# Reshaping a nanobody against a DUF1492 protein

The starting design is a 122-residue nanobody, modelled against a largely helical face of a DUF1492 domain-containing protein from Bacillales.

Target sequence: MNWLKGYWELEEEIATSEKKLKQLQGDPSIQILESFIEEKKNTKTELVELVSTFKWLGNVILKLKYIDGMTLENIAAHLGFSASYIYKKHAELMNTMKGEVN

Starting nanobody: QVQLQESGGGLVQAGGSLRLSCAVSGSVSSVRIIDWYRQAPGKQRELVASLIRTGITNYADSVKGRFTITRDNAKNTVYLQMNSLKPEDTAVYYCHAFTVDEDDDDTEYHYWGQGTQVTVSS

Modelled complex:
């Protein structure tokens, strides 16, 4: 999972919803929008709390691939994940690194 | 589903030791990573130690050399041995499990225990 993309999408969604909240002053639906914003803020907090686990796993995958020279299939066996999962995670890491450099 | 139950917290003097336990039940075979996180009052929850299913570990710099994460597969229990405890280690410690459901397109799930309080007095 690209956690930076997910974090940015939550940030943007919260900001958009808070803008709508200001426009709805006095509207009966304001309580529903407030609950939605709170739920998204809670999701964002949970994502931030989990980022260390994802960074650590990503660093292990990158070390095994690019320093130790392992294939992704051998990395999956070494870490106890499916090959499918490791292929997806490696693709996400590559996209994150491109975004950070560009 | 996975259930996590922490135990072993308490009050201890600085320089002392505690061992936390995280009993794992339910769909244990789906678990890929078990972590310990901690949260001090007014702070964000932080990762303390991680254990990948195949035995690879990682530690926060603040606890390296003092804390050790281990596993007893027969009991489905993960331990955090905490030595040379400092007042800065005072926090609620949470067990966290990261699972992957290979039968559901490698869907990722996160499970948390309820936490166990560790208080280190000077």
């Amino acid at each position: 999972m690209n956690w930076l993309k997910g974090y940015w999408e939550l940030e943007e969604e919260i900001a958009t919803s808070e803008k709508k909240l200001k426009q709805l002053q006095g509207d009966p639906s304001i309580q529903i929008l407030e609950s939605f914003i709170e739920e998204k803020k809670n999701t964002k907090t949970e994502l931030v709390e989990l980022v260390s686990t994802f960074k650590w796993l990503g660093n292990v995958i990158l070390k095994l691939k690019y320093i130790d020279g392992m294939t992704l299939e051998n990395i999956a066996a070494h870490l106890g994940f499916s090959a499918s999962y490791i292929y997806k995670k490696h693709a996400e890491l590559m996209n994150t690194m491109k975004g950070e450099v560009n | 589903q996975v259930q996590l139950q922490e135990s072993g917290g308490g009050l201890v003097q600085a320089g002392g030791s505690l061992r936390l336990s995280c009993a794992v039940s339910g769909s244990v075979s789906s678990v890929r990573i078990i972590d310990w996180y901690r949260q001090a009052p007014g702070k964000q929850r932080e990762l303390v130690a991680s254990l990948i299913r195949t035995g690879i570990t990682n530690y926060a710099d603040s606890v390296k050399g003092r804390f050790t994460i281990t596993r007893d597969n027969a009991k489905n229990t993960v331990y955090l041995q905490m030595n040379s405890l400092k007042p800065e280690d005072t926090a609620v410690y949470y067990c966290h499990a990261f699972t992957v459901d290979e039968d559901d397109d490698d869907t990722e799930y996160h499970y948390w225990g309820q936490g166990t309080q560790v208080t280190v007095s000077s």

Numbering is sequential along each chain and follows no antibody scheme. The binder's CDR2 lies against target W56, H78 and L79, while CDR1 reaches target T53, L57, G80 and F81. CDR3 covers target F81 and Y85 and pairs acidic side chains with target K88 and K89. The framework meets the target helix around E49.

Every structure and outcome here comes from computation, with nothing measured at the bench. All swaps are in the binder, and each variant is built on and compared with the running best, initially the starting design.

## 1. I52G and T54A

Binder I52 rests against target W56 and L79, while binder T54 touches target H78 and L79 and hydrogen-bonds to the H78 backbone. How does shrinking both affect predicted binding?

It weakens, and the swaps are set aside. No reliable pose emerges, but the loss of hydrophobic bulk beside target L79 is a plausible cause.

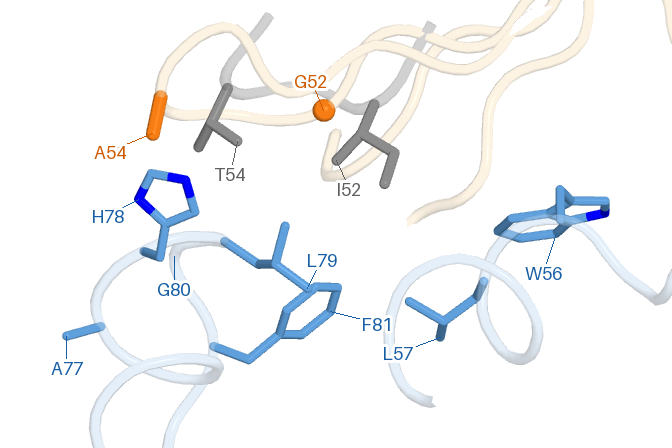
I52G and T54A are shown with old side chains gray and new ones orange, near target W56, H78 and L79 in blue. The close-ups each come from a single predicted structure, whose polar contacts are dashed; the text goes by what most predictions agree on, which may be fewer bonds.

## 2. S50E, I56Y, F98Y and D105Y

Binder S50 touches target W56, binder I56 touches target W56 and H78, and binder F98 meets target F54, F81 and Y85. Binder D105 forms a salt bridge with target K88. Would dropping this variant mean missing a better binder?

No, predicted binding declines sharply, leaving no trustworthy pose. Added polarity near aromatic rings or the lost acid could be responsible, but the swaps cannot be separated.

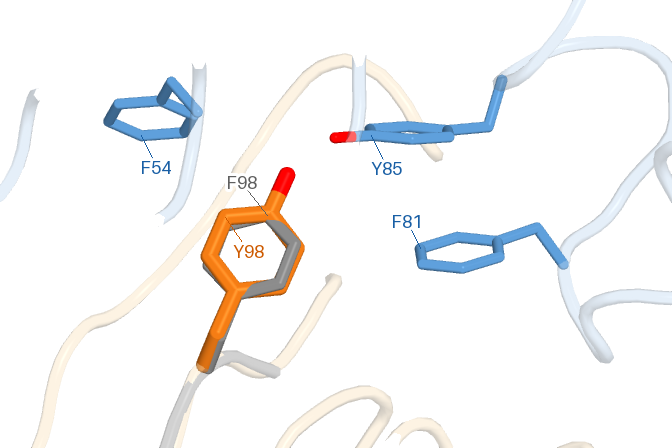
F98Y is laid onto the earlier design's pose beside target F54, F81 and Y85.

## 3. I56M and T57L

Binder I56 contacts target W56 and H78, while binder T57 only grazes that tryptophan. True or false: these swaps change predicted binding very little?

True, and the running best stays. Binder M56 lies against target W56, V60 and L79, binder L57 remains peripheral, and binder T54 gains a hydrogen bond to the target L79 backbone. One hydrophobic contact seems to stand in for another.

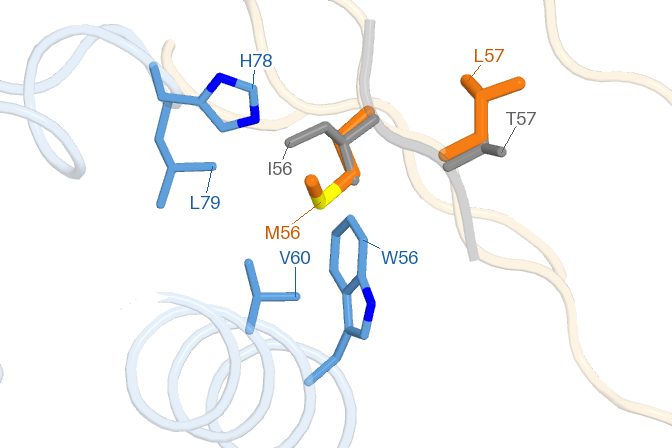
I56M and T57L appear with target W56, V60, H78 and L79.

## 4. E108W

Binder E108 leans on target Y85, hydrogen-bonds to it and forms a salt bridge with target K89. What does tryptophan do here?

It greatly impairs predicted binding and is discarded. The pose is uncertain, but this lone swap suggests that a bulky ring cannot replace glutamate's charge pairing and hydrogen bonding.

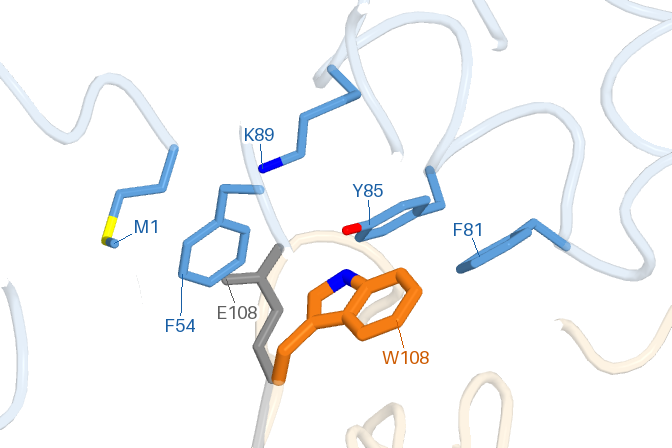
E108W is overlaid on the earlier pose near target F54, Y85 and K89.

## 5. D35I, I56V, E102R and E108R

Binder D35 hydrogen-bonds to target T53, and binder I56 touches target W56 and H78. Binder E102 meets target S82, while binder E108 engages target Y85 and K89. Would skipping this set sacrifice an improvement?

No, computed binding falls steeply, with no dependable pose. Three acids disappear together, and arginine at binder position 108 may repel target K89.

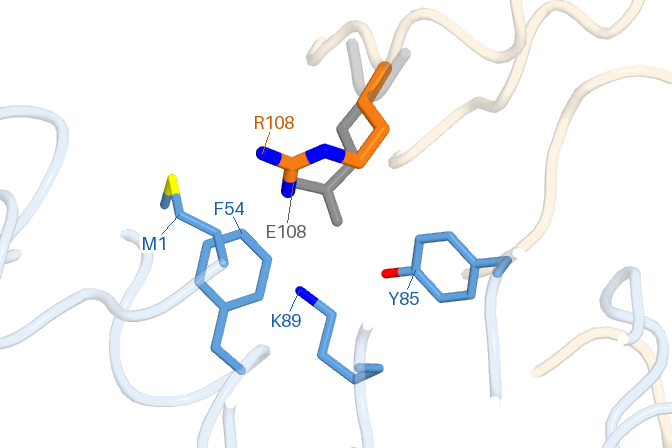
E108R is placed on the earlier pose beside target Y85 and K89.

## 6. T54Y and E108L

Binder T54 sits against target H78 and L79, and binder E108 bonds with target Y85 and K89. True or false: predicted binding hardly moves?

False; it deteriorates greatly, and neither swap is kept. The new contacts are uncertain, though leucine cannot make glutamate's polar bonds, a likely cost given variant 4.

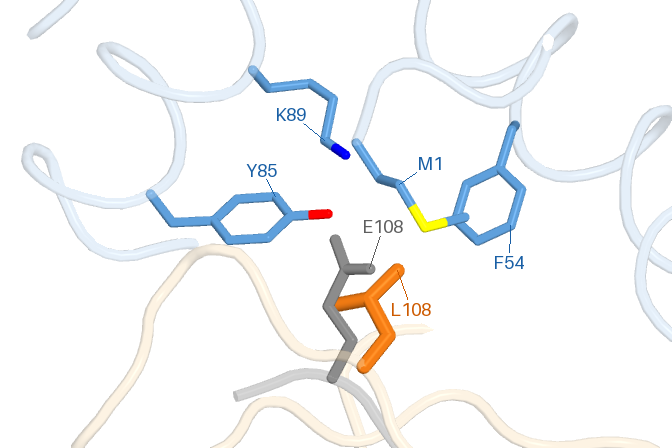
E108L is laid onto the earlier pose near target F54, Y85 and K89.

## 7. D105H

Binder D105 holds target K88 through a salt bridge and a hydrogen bond from its own backbone. How does histidine fare?

Predicted binding is impaired, so aspartate stays. No clear pose is available, but a small, negative side chain probably suits this lysine's surroundings better than a mostly neutral ring.

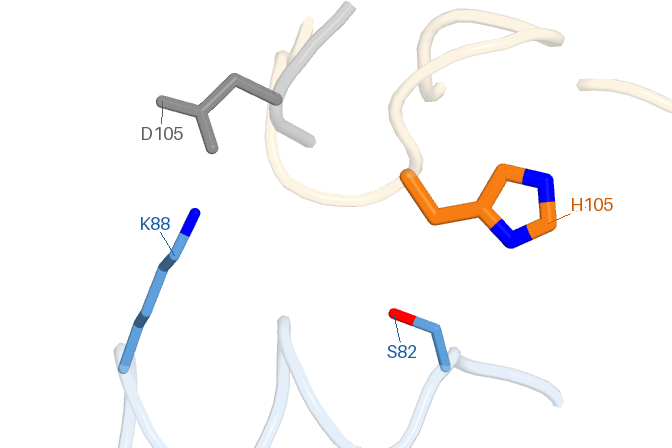
D105H is overlaid on the earlier pose with target S82 and K88.

## 8. V100W

Binder V100 nestles against target F81 and Y85. Would leaving out this swap overlook a better binder?

No, predicted binding drops heavily. The binder cannot be placed reliably, but a reasonable inference is that the space beside these two rings fits valine and is too tight for tryptophan.

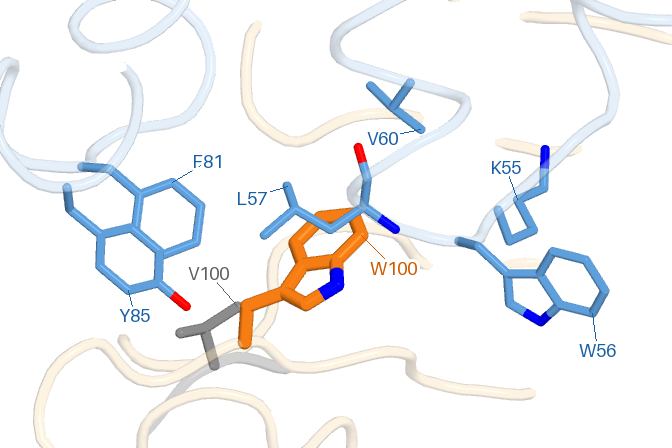
V100W is shown with target W56, L57, F81 and Y85.

## 9. I33M, T54S, D106L and E108L

Binder I33 touches target L57 and F81, and binder T54 touches target H78 and L79. Binder D106 and E108 both contact target Y85 and pair with target K88 and K89, respectively. True or false: these swaps make little difference?

False; modelled binding is far weaker, and the set is dropped. With no credible pose, the cause is uncertain, although removing two acidic partners of the lysines is a likely contributor.

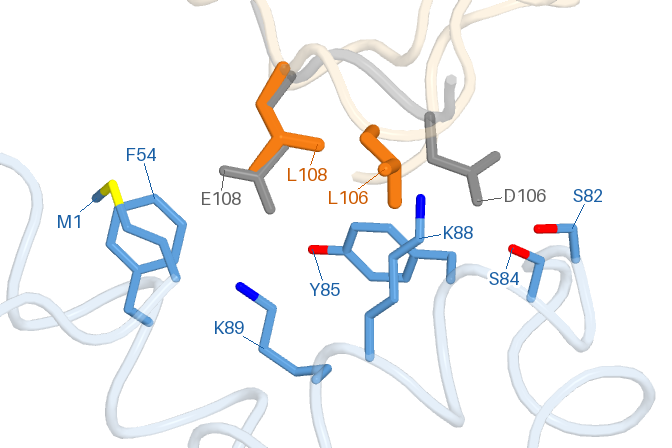
D106L and E108L are placed on the earlier pose near target Y85, K88 and K89.

## 10. N58F and D106S

Binder N58 touches target W56. Binder D106 hydrogen-bonds to target S84 and the Y85 backbone and pairs with target K88. What happens to predicted binding?

It worsens, and the running best stands. The geometry is unresolved. Serine cannot preserve the salt bridge, but the added phenylalanine may also contribute.

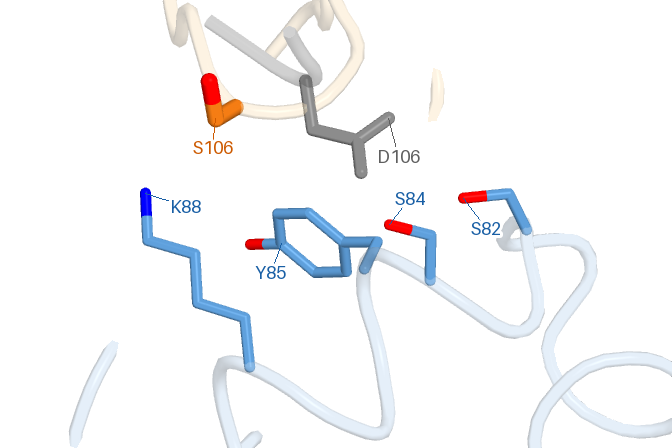
D106S appears with target S82, S84, Y85 and K88.

## 11. F98Y and E102A

Binder F98 sits among target F54, F81 and Y85, while binder E102 touches target S82. Would discarding this pair cost an improvement?

No, binding is expected to decline greatly, and no convincing pose emerges. Tyrosine's hydroxyl may fit poorly in the aromatic cluster, though the lost glutamate cannot be excluded.

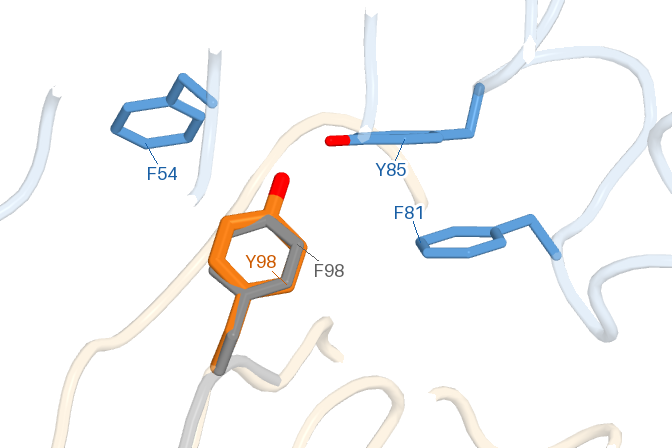
F98Y is overlaid on the earlier pose among target F54, F81 and Y85.

## 12. I52L and I56K

Binder I52 and I56 share target W56 and also touch target L79 and H78, respectively. True or false: predicted binding stays much the same?

False; it deteriorates sharply, so both isoleucines remain. The pose is unreliable. Lysine's charge may be unwelcome on this largely hydrophobic patch, or leucine's different branching may fit badly.

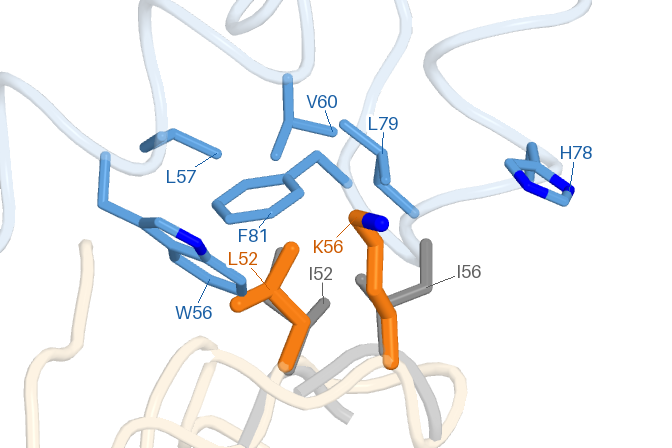
I52L and I56K are laid onto the earlier pose near target W56, H78 and L79.

## 13. N58Y and D105W

Binder N58 rests on target W56, and binder D105 pairs with target K88. How do two aromatic replacements fare?

They impair predicted binding and are not carried forward. Their contacts cannot be read with confidence, but the result fits the preference for aspartate suggested by variant 7.

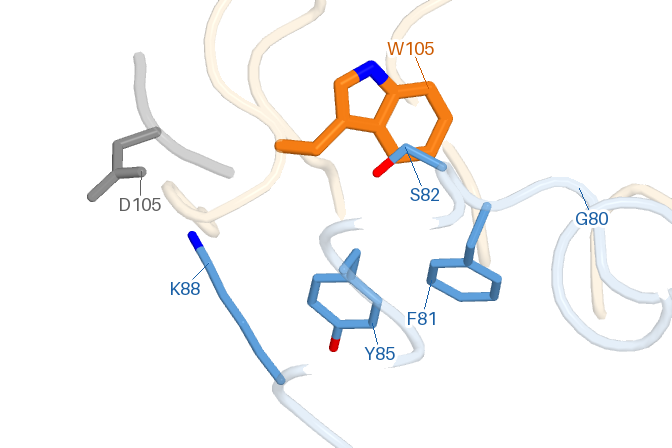
D105W is placed on the earlier pose beside target S82, Y85 and K88.

## 14. T54P and H96K

Binder T54 touches target H78 and L79 and hydrogen-bonds to the H78 backbone, while binder H96 touches target L50. Would passing over this pair mean missing a better binder?

No, predicted binding is about the same, and the starting design remains the running best. Neither new residue keeps a steady target contact, while binder R53 gains one with target L79. The old contacts appear dispensable or compensated.

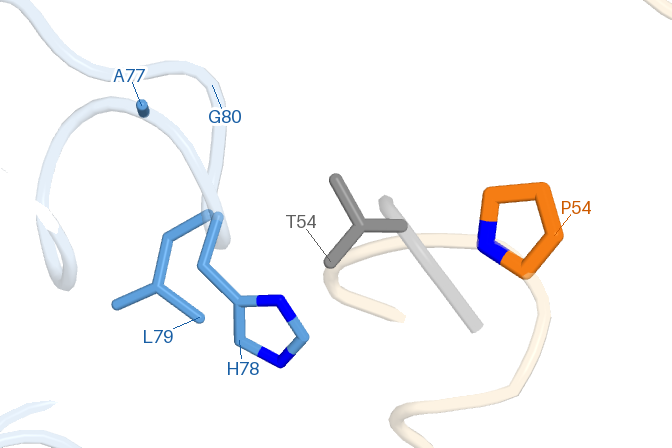
T54P is shown beside target A77, H78, L79 and G80.

## 15. I56V and E102D

Binder I56 contacts target W56 and H78, and binder E102 contacts target S82. True or false: shortening each by one carbon changes little?

False; predicted binding improves, and this becomes the running best. Binder V56 now meets target L79, while binder D102 only brushes target S82. Binder Y37 gains a hydrogen bond to the target T53 backbone, and binder E108 reaches target F54. The shorter side chains may let the interface settle, though neither can be credited alone.

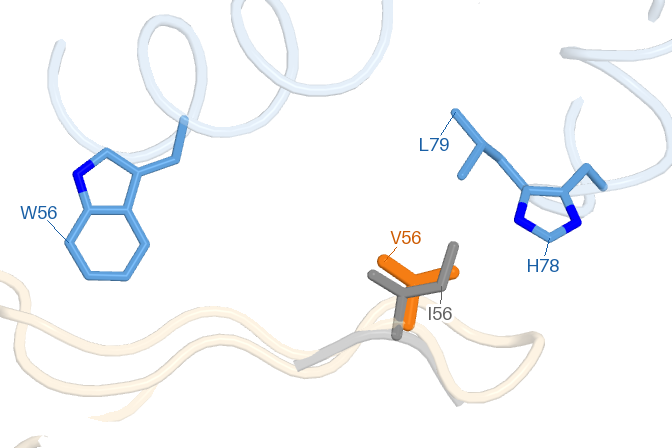
I56V appears with target W56, H78 and L79.

## 16. R32N, R53Y, F98Y and D106N

In the running best, binder R32 touches target F81, and binder R53 hydrogen-bonds to the target G80 backbone. Binder F98 meets target F54, F81 and Y85, while binder D106 engages target S84, Y85 and K88. What is the combined effect?

Predicted binding weakens, so variant 15 stays. Binder N32 bonds to the target G80 backbone, but binder Y53 has no steady contact. Binder Y98 hydrogen-bonds to target Y85 while losing target F54, and binder N106 touches target K88 without a salt bridge. The losses may outweigh the new hydrogen bonds.

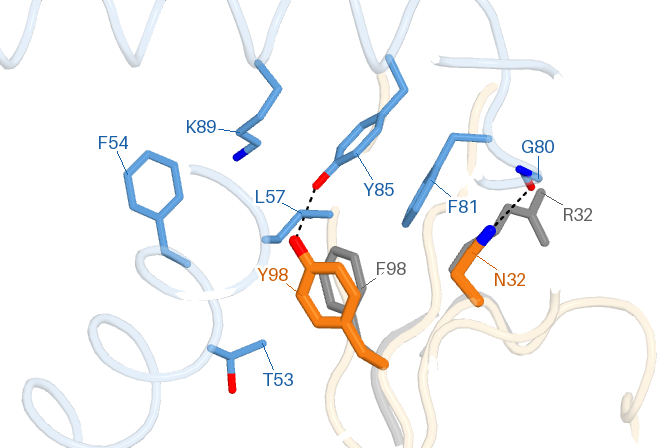
F98Y and R32N are shown near target F54, G80, F81 and Y85.

## 17. V28I, R32N, I33M and Y59E

Binder R32 touches target F81, and binder I33 touches target L57 and F81. Binder V28 has no steady contact, and binder Y59 only skims target W56. Would dropping this set mean missing a better binder?

Yes, it is predicted to bind better and becomes the running best. Binder N32 adds a hydrogen bond to the target G80 backbone, and binder M33 extends its contacts to target T53 and W56. Binder I28 and E59 make no lasting contact.

Elsewhere, binder D102 gains a hydrogen bond to target S82, while losses include binder D105's salt bridge and binder F98's contact with target Y85. A closer CDR1 fit may explain the gain, but no swap is isolated.

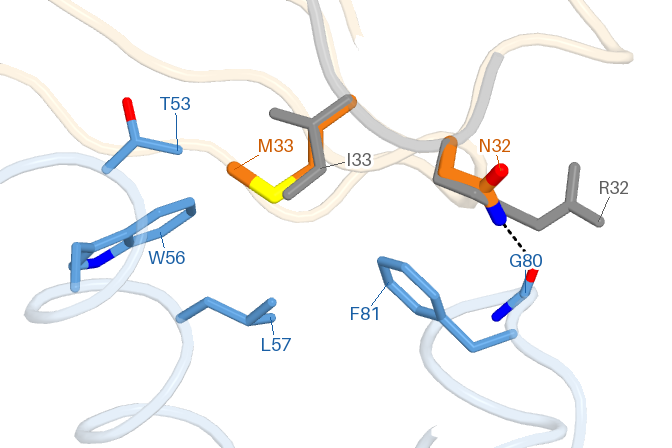
I33M and R32N appear with target T53, W56, L57, G80 and F81.

## 18. I52F

Binder I52 lies against target W56 and L79. True or false: phenylalanine leaves predicted binding nearly unchanged?

False; it improves, and the swap is kept. Binder F52 touches target L57, V60, L79 and F81, suggesting that its ring fills this hydrophobic patch more completely. Among other shifts, binder S50 gains a hydrogen bond to target W56, binder M33 loses target T53 and L57, and binder D35 loses its hydrogen bond to target T53.

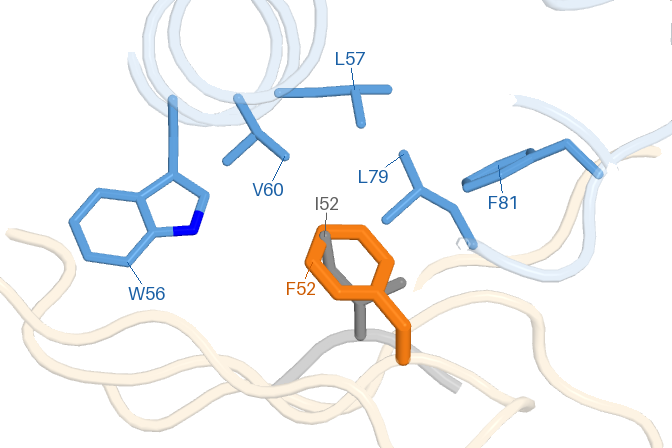
I52F is shown among target W56, L57, V60, L79 and F81.

## What this target wants from a binder

The overall best is variant 18, which carries V28I, R32N, I33M, I52F, I56V, Y59E and E102D. It is predicted to bind far better than the start, with moderate confidence in the modelled interface.

Final nanobody: QVQLQESGGGLVQAGGSLRLSCAVSGSISSVNMIDWYRQAPGKQRELVASLFRTGVTNEADSVKGRFTITRDNAKNTVYLQMNSLKPEDTAVYYCHAFTVDDDDDDTEYHYWGQGTQVTVSS

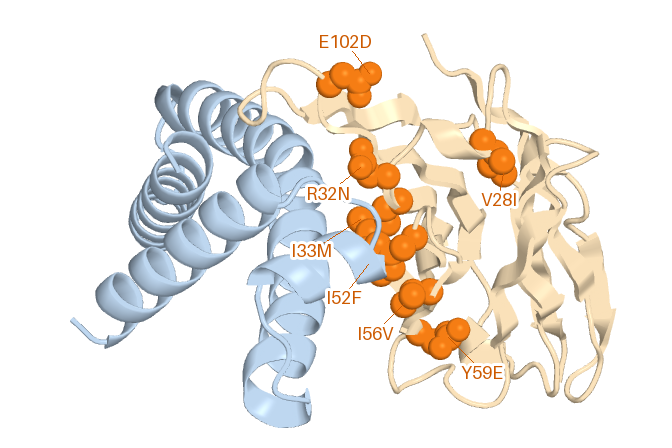
The final complex shows the target in pale blue and the binder in pale orange, with side chains that differ from the start as orange spheres.

The predictions favor hydrophobic coverage of target L57, V60, L79 and F81. Phenylalanine at binder position 52 is the only improvement traced to a single swap. Compact V56 beside it and N32, which bonds to the target G80 backbone, are supported only in combination with other swaps.

Around target F81 and Y85, the predictions favor keeping binder F98 and the small V100. Near target K88 and K89, they favor acids at binder positions 105, 106 and 108. In the final model, binder D106 and E108 form the salt bridges, while binder D105 hydrogen-bonds to target S82 and S84.

The clearest binder changes to avoid are V100W, E108W and D105H, each of which lowers predicted binding alone. Every variant with F98Y or without binder D106 also fares worse, as does the one with lysine at position 56, although other swaps always accompany these. Overall, the predictions favor adding aromatic bulk at binder position 52 while preserving CDR3's snug hydrophobic contacts and negative charge.